# Fitting a helical minibinder to ribosomal protein uS8

The starting design is a helical minibinder of 94 residues, modeled against uS8, a protein of the bacterial small ribosomal subunit.

Target: MMMSDPIADMLTRIRNALMAGKATVAIPKSKIKVEIARILKEEGYIEGYSIGDETPYQMIHITLKYYGSRRERRPVITNIERISKPGRRVYRARSDMPRVMSGIGIAIVTTPKGVMTSQQARRERVGGEVLCYVW

Starting design: SDEERYRYYRRRFEELIEELLELLDAYQAIEDPEDDDDAYDYFRRARRAYRDGLVVAGEGDVEELRRKVEEWERLLRRFRRALRRAERAERRRR

Structure prediction before any mutation:
């Protein structure tokens, strides 16, 4: 397998943990993954995250967020979709930033001014690479 | 009765969800939002309130629902005001 998409790996781990109803998920740490987790927390998709002390490399420990009754709990994250991939990058100008689920969802983008949502990128007047959609 | 109060606040909450979705659409229709626009802060808070509201709707009692409805009413009133300011500011720039 020619796996070289650590962001896709992160999103898959989150989806699998949500499908299993797990309280937490662990993801190998990297700067961009920490930024994605930060945005997920800021936007209310997760309860929070922390950086562990594991060796040889640290893990991001995400506390997942659910709603509904004890009998029918549902994740706050309905889906996370990987957009830009190695070998098929997706860039958008500031005026062409996507809407996700009519604005209920978010697009996470990496820009010269940092990792942010597409709405923030429009406000910062920057374009960027679209990493994922979340809704 | 508590049943009547619950149905009232439940209906009110559903109406507020519809209003919130309309305001989210209206914010996104702004082509060139200002960098320090209060409307953006309220836009983010409204989306977060929507997600938090789904939690309350699934688990809350009548008093928790009432508190959430009142919180949303205040939030959406402020969001609408900020949005009108942002829309006027955009028109002046054209």
């Amino acid at each position: 397998m020619m796996m070289s998409d650590p962001i896709a790996d992160m999103l898959t781990r989150i989806r699998n943990a949500l499908m299993a109803g797990k309280a937490t998920v662990a993801i190998p740490k990297s700067k961009i993954k920490v930024e994605i987790a930060r945005i997920l927390k800021e936007e209310g998709y997760i309860e929070g995250y922390s950086i562990g002390d594991e060796t040889p490399y640290q893990m991001i420990h995400i506390t997942l967020k659910y709603y509904g009754s004890r009998r029918e709990r549902r994740p706050v994250i309905t889906n996370i979709e990987r957009i830009s991939k190695p070998g098929r990058r997706v860039y958008r100008a500031r005026s062409d930033m996507p809407r996700v689920m009519s604005g209920i969802g978010i697009a996470i983008v990496t820009t010269p001014k940092g990792v942010m949502t597409s709405q923030q990128a429009r406000r910062e007047r920057v374009g960027g690479e679209v990493l994922c959609y979340v809704w | 009765s508590d049943e009547e109060r619950y149905r009232y606040y439940r209906r009110r909450f559903e109406e507020l969800i519809e209003e919130l979705l309309e305001l989210l659409d209206a914010y996104q229709a702004i082509e060139d939002p200002e960098d320090d626009d209060d409307a953006y802060d309220y836009f983010r808070r409204a989306r977060r309130a929507y997600r938090d509201g789904l939690v309350v709707a699934g688990e809350g009692d009548v008093e928790e629902l009432r508190r959430k409805v009142e919180e949303w009413e205040r939030l959406l009133r402020r969001f609408r005001r900020a949005l009108r300011r942002a829309e006027r500011a955009e028109r002046r720039r054209r």

The binder's second helix supplies most of the interface. It runs from the target's Q119 and R123, past the acidic E42 and E43, to Y67. The first helix helps cover the target's I104, and the loop between the two helices lies beside a cluster of target arginines.

All structures here are computed, so every effect on binding is a prediction rather than a measurement.

## The start of helix 2 and the loop before it

The first design makes the edit Y40L, replacing a tyrosine that rests against the target's Q119, Q120 and R123. Compared with the starting design, the variant is predicted to bind far more weakly. No reliable bound arrangement emerges, so there are no new contacts to inspect. Leucine may be a poor substitute for a broad ring lying across long polar side chains.

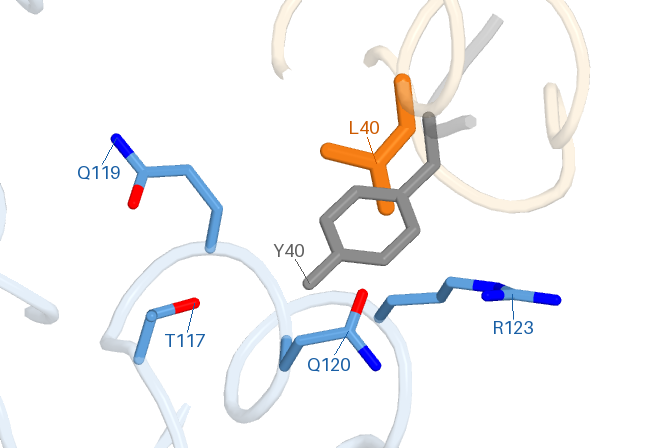
Y40L beside the target's Q119, Q120 and R123, with the old side chain in gray, the new one in orange and target residues in blue. In every panel, a dashed line is a polar contact in that particular model; the discussion ignores those that don't recur across predictions.

Next comes I30V+D36E. In the binder's loop, I30 hydrogen-bonds through its backbone to the target's R122, while D36 grazes the target's R123. Predicted binding is about the same, and the starting design remains the running best. Both contacts persist, which makes sense: valine offers the same backbone, and glutamate keeps the charge.

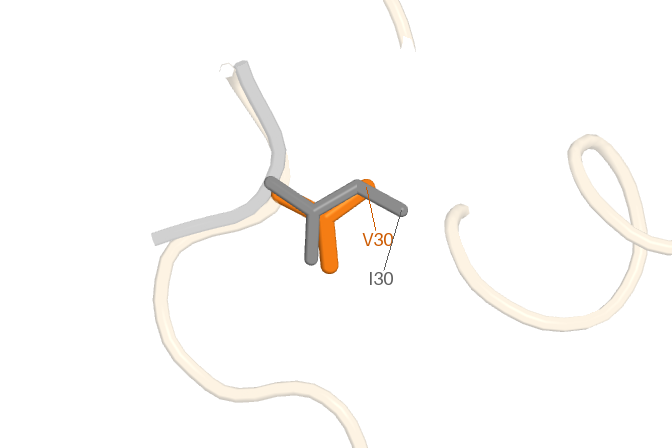
I30V, with no target residue near enough to draw.

Y40P returns to the tyrosine lying across the target's Q119, Q120 and R123. With proline in place, the binder is expected to underperform the running best, and it cannot be placed on the target with confidence. Proline removes the aromatic surface and a backbone hydrogen-bond donor, either of which could matter in this helix.

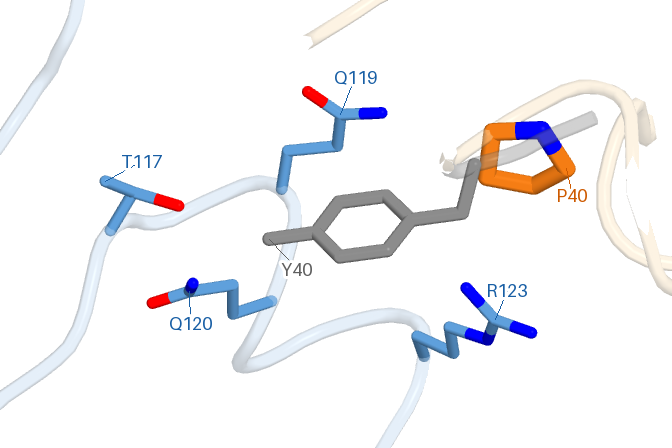
Y40P with the target's T117, Q119, Q120 and R123.

## Along the face of helix 2

R48K changes an arginine that hydrogen-bonds to the backbone of the target's K41 and E42, touches its G44 and sits near its positively charged K65. Following this edit, modeled binding is stronger, and R48K is carried forward. The lysine gives up those hydrogen bonds and settles against the target's E42, E43 and G44. It probably helps by keeping a positive charge near the acidic patch with less repulsion from the target's K65.

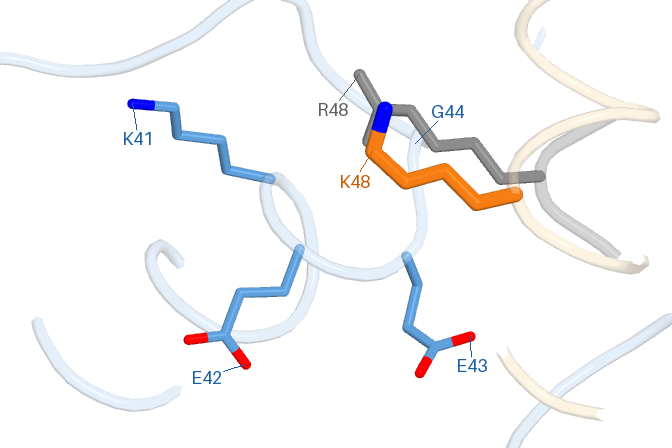
R48K alongside the target's K41, E42, E43 and G44.

Y40L now appears on this new background, where the tyrosine still meets the target's Q119, Q120 and R123. By computation, the edit should lower affinity. Leucine reaches the target's Q119 and R123 but loses Q120. The binder's R44 picks up that contact and a salt bridge to the target's E43, apparently without making up for the missing ring.

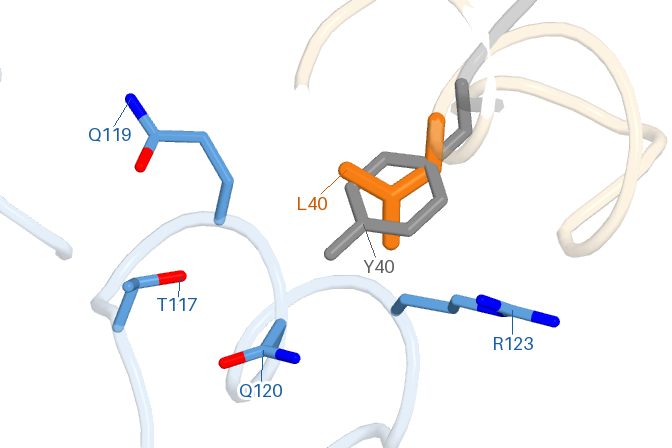
Y40L near the target's T117, Q119, Q120 and R123.

R47K alters an arginine that forms a salt bridge with the target's E43, leans on its I104 and hydrogen-bonds to the backbone of its G103 and G105. The predicted consequence is a gain in binding, so R47K joins R48K. Lysine keeps the contacts with that target loop but drops the salt bridge. Elsewhere, the binder's E34 meets the target's Q119 and R122, suggesting that the slimmer side chain lets the binder settle differently.

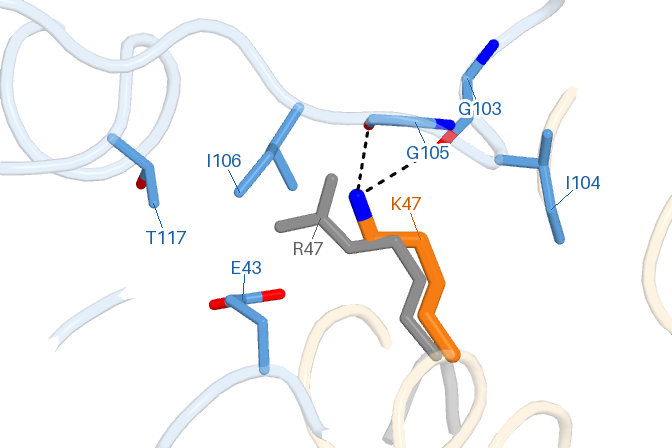
R47K among the target's E43, G103, I104 and G105.

D52T replaces an aspartate that forms a salt bridge with the target's K65. Against the running best, this variant is predicted to bind more weakly. Threonine only brushes the lysine, and the lost charge pairing is the likely cost.

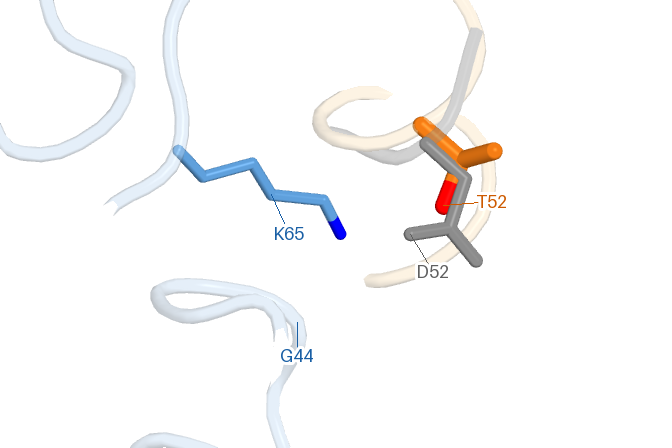
D52T with the target's G44 and K65.

In R51L+G58R, the original arginine has a salt bridge to the target's E43, hydrogen bonds to its Y45 and the backbone of its E43 and I104, and further contact with its G44 and V76. The glycine skims the target's G68 and S69. Modeled binding falls below that of the running best. Leucine fills much the same site without the polar bonds, and the new arginine finds no lasting partner. Losing that network is a plausible cause, though the two edits cannot be separated.

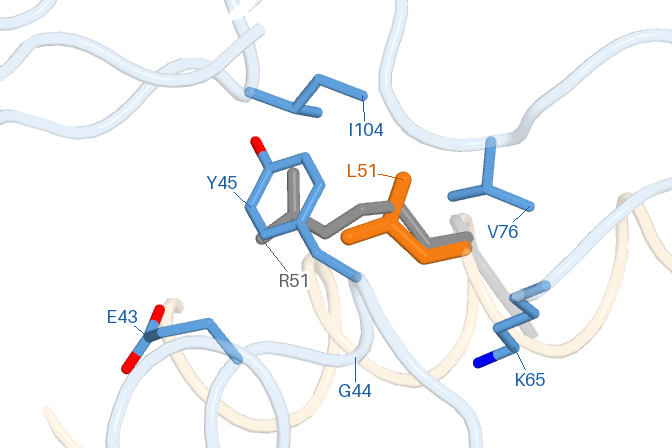
R51L surrounded by the target's E43, G44, Y45, V76 and I104.

## Around the target's I104 and E43

L20K+R44M changes a first-helix leucine at the edge of the target's I104 and an arginine paired with the target's E43. With both in place, the binder is predicted to fall far short of the running best, and its position on the target becomes uncertain. Adding charge near a hydrophobic patch or removing the salt bridge could each contribute.

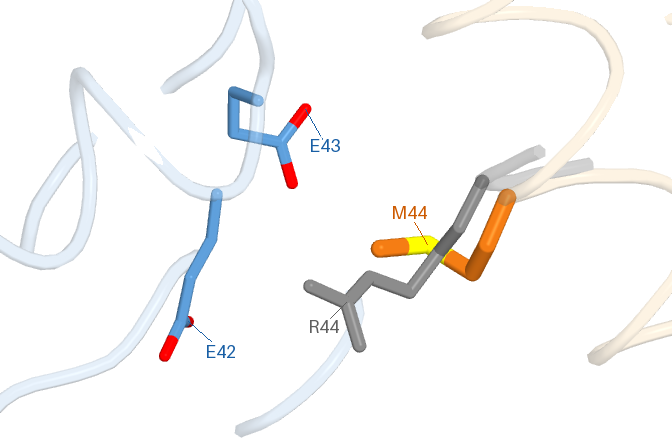
R44M facing the target's E42 and E43.

L20Y edits only the leucine, with its light touch on the target's I104. Following this swap, the binder is expected to bind more weakly. Tyrosine makes no consistent target contact, and the binder's K47 trades the target's G103 and I104 for E43. The binder's Q28 also loses its hydrogen bond to the target's S102 backbone. The bulkier ring may disturb how the helices sit around this loop.

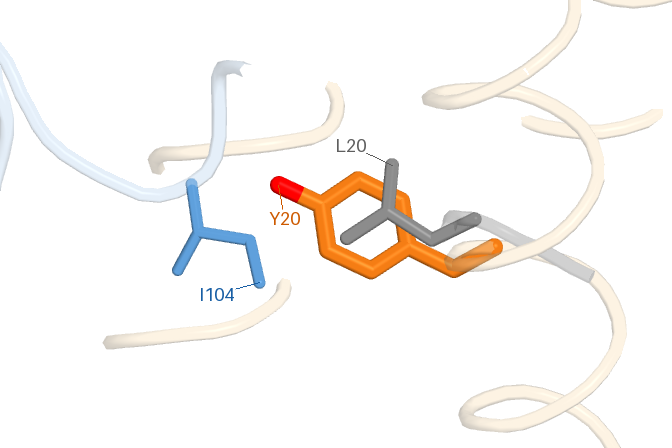
L20Y and the target's I104.

K47H replaces the lysine that lies against the target's I104 and bonds to the backbone of its G103 and G105. In the model, this should lower affinity sharply. Histidine hydrogen-bonds to the target's E43 and the backbone of its G103 and I104, but the binder's Q28 loses bonds to the target's R99 and S102. A short, mostly neutral ring probably suits this site less than the flexible, positive side chain of lysine or arginine.

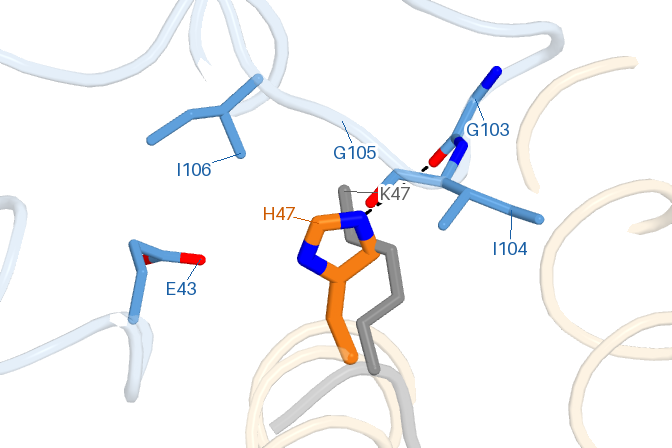
K47H beside the target's E43, G103, I104 and G105.

## The flanks of helix 2: the target's Y67 and Q119

L54M changes a leucine nestled against the target's Y67. The predicted result is a large loss of binding. Methionine still touches the same tyrosine, so the contacts do not explain the drop.

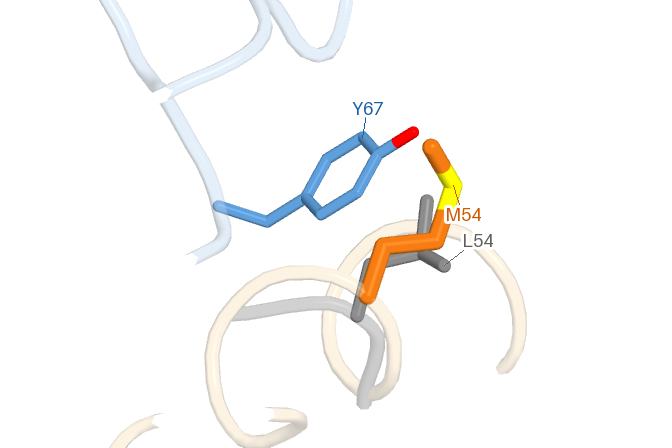
L54M next to the target's Y67.

F43N replaces a phenylalanine resting on the target's Q119. Compared with the running best, the variant is predicted to bind more tightly, and F43N is kept. Asparagine hydrogen-bonds to that glutamine, as does the binder's K47, which releases the target's G105. The binder's E34 also gains a salt bridge to the target's R99. The glutamine's amide seems better served here by a polar partner than by a hydrophobic ring.

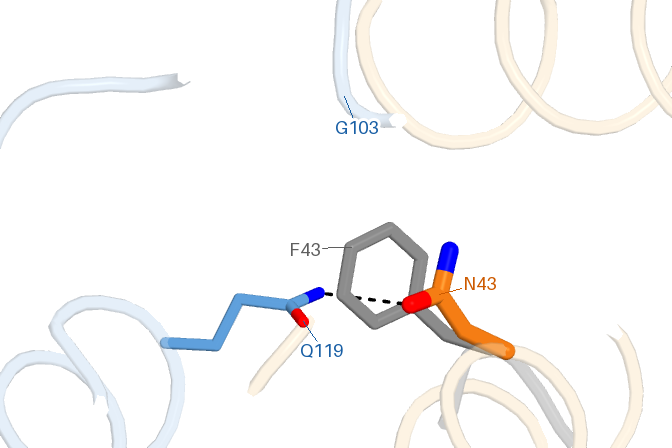
F43N with the target's G103 and Q119.

L54I revisits the leucine on the target's Y67. Computed binding is much weaker than for the running best. Isoleucine keeps the contact, while the binder's distant Q28 and E34 lose hydrogen bonds to the target's S102 and R123, respectively. Together with the methionine result, this suggests that leucine's particular shape matters.

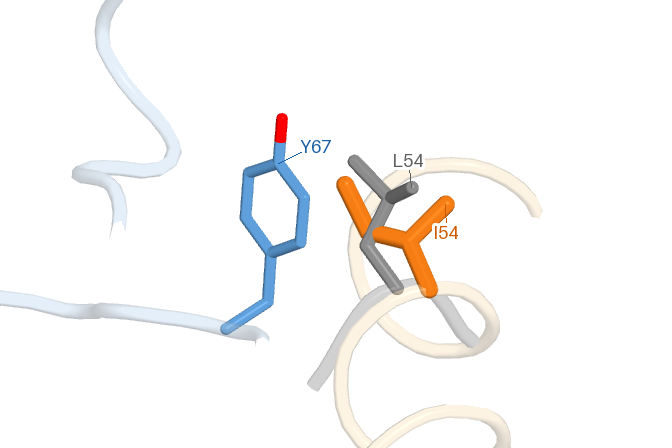
L54I against the target's Y67.

## The end of helix 2 and beyond

G58S+R94Q changes the glycine that skirts the target's G68 and S69, along with the binder's last residue, which has no stable target contact. With these edits, the binder is predicted to outperform the running best, and both are carried forward. Serine fits against the target's Y67 and G68 and hydrogen-bonds to the latter's backbone, while the glutamine stays unengaged. That makes serine the likelier contributor, although no design isolates it.

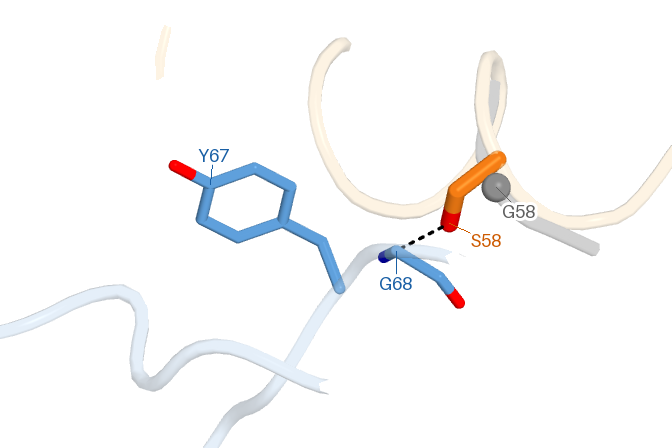
G58S beside the target's Y67 and G68.

E63D shortens a third-helix glutamate that has no regular partner on the target. Afterward, predicted binding is about as strong as before, and the edit is not kept. Although the binder's R44 regains a salt bridge to the target's E43, the aspartate itself stays off the interface, which probably explains why so little changes.

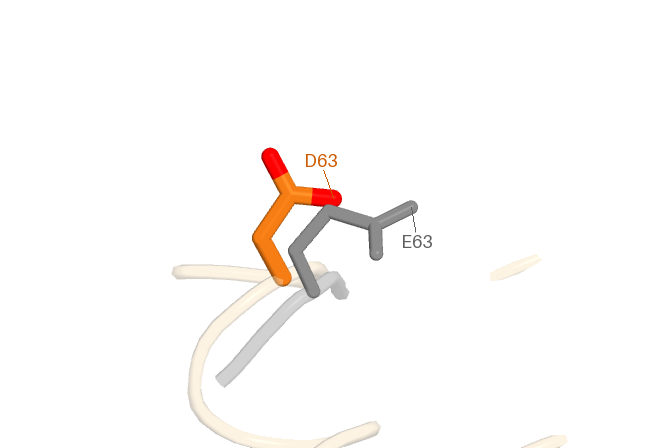
E63D, with no target residue within drawing range.

## What uS8 wants from a binder

The best design overall carries F43N+R47K+R48K+G58S+R94Q and is predicted to bind far better than the start, with a confidently modeled interface.

Final design: SDEERYRYYRRRFEELIEELLELLDAYQAIEDPEDDDDAYDYNRRAKKAYRDGLVVASEGDVEELRRKVEEWERLLRRFRRALRRAERAERRRQ

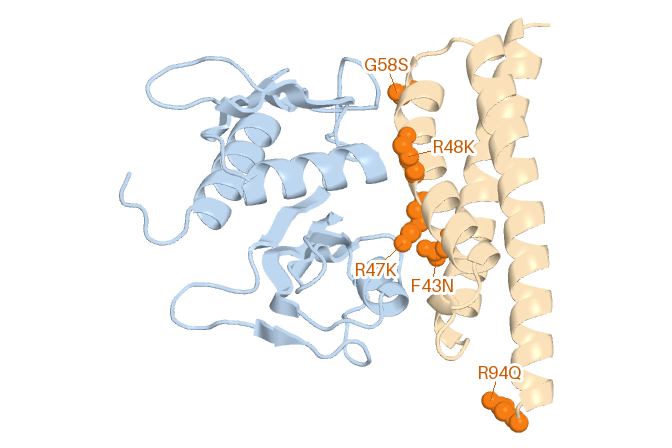
The final complex, with the target in pale blue, the binder in pale orange and side chains that differ from the start as orange spheres.

The predictions favor a second helix matched to each patch it crosses. At one end, they prefer tyrosine at binder position 40, spanning the target's Q119, Q120 and R123, and a hydrogen-bonding asparagine at binder position 43. In the middle, they prefer lysine to arginine at binder positions 47 and 48, facing the target's I104 loop and acidic patch. They also support keeping the binder's D52 opposite the target's K65 and, less directly, the polar network of the binder's R51.

At the far end, the models favor the binder's L54 against the target's Y67, and probably a small hydrogen-bonding serine at binder position 58. The binder's L20, L24 and Y50 give the target's I104 hydrophobic cover.

In the binder, the predictions argue against leucine or proline at 40, histidine at 47, threonine at 52 and tyrosine at 20. They also urge care with seemingly mild swaps: at 54, both methionine and isoleucine keep the contact yet carry a large predicted cost.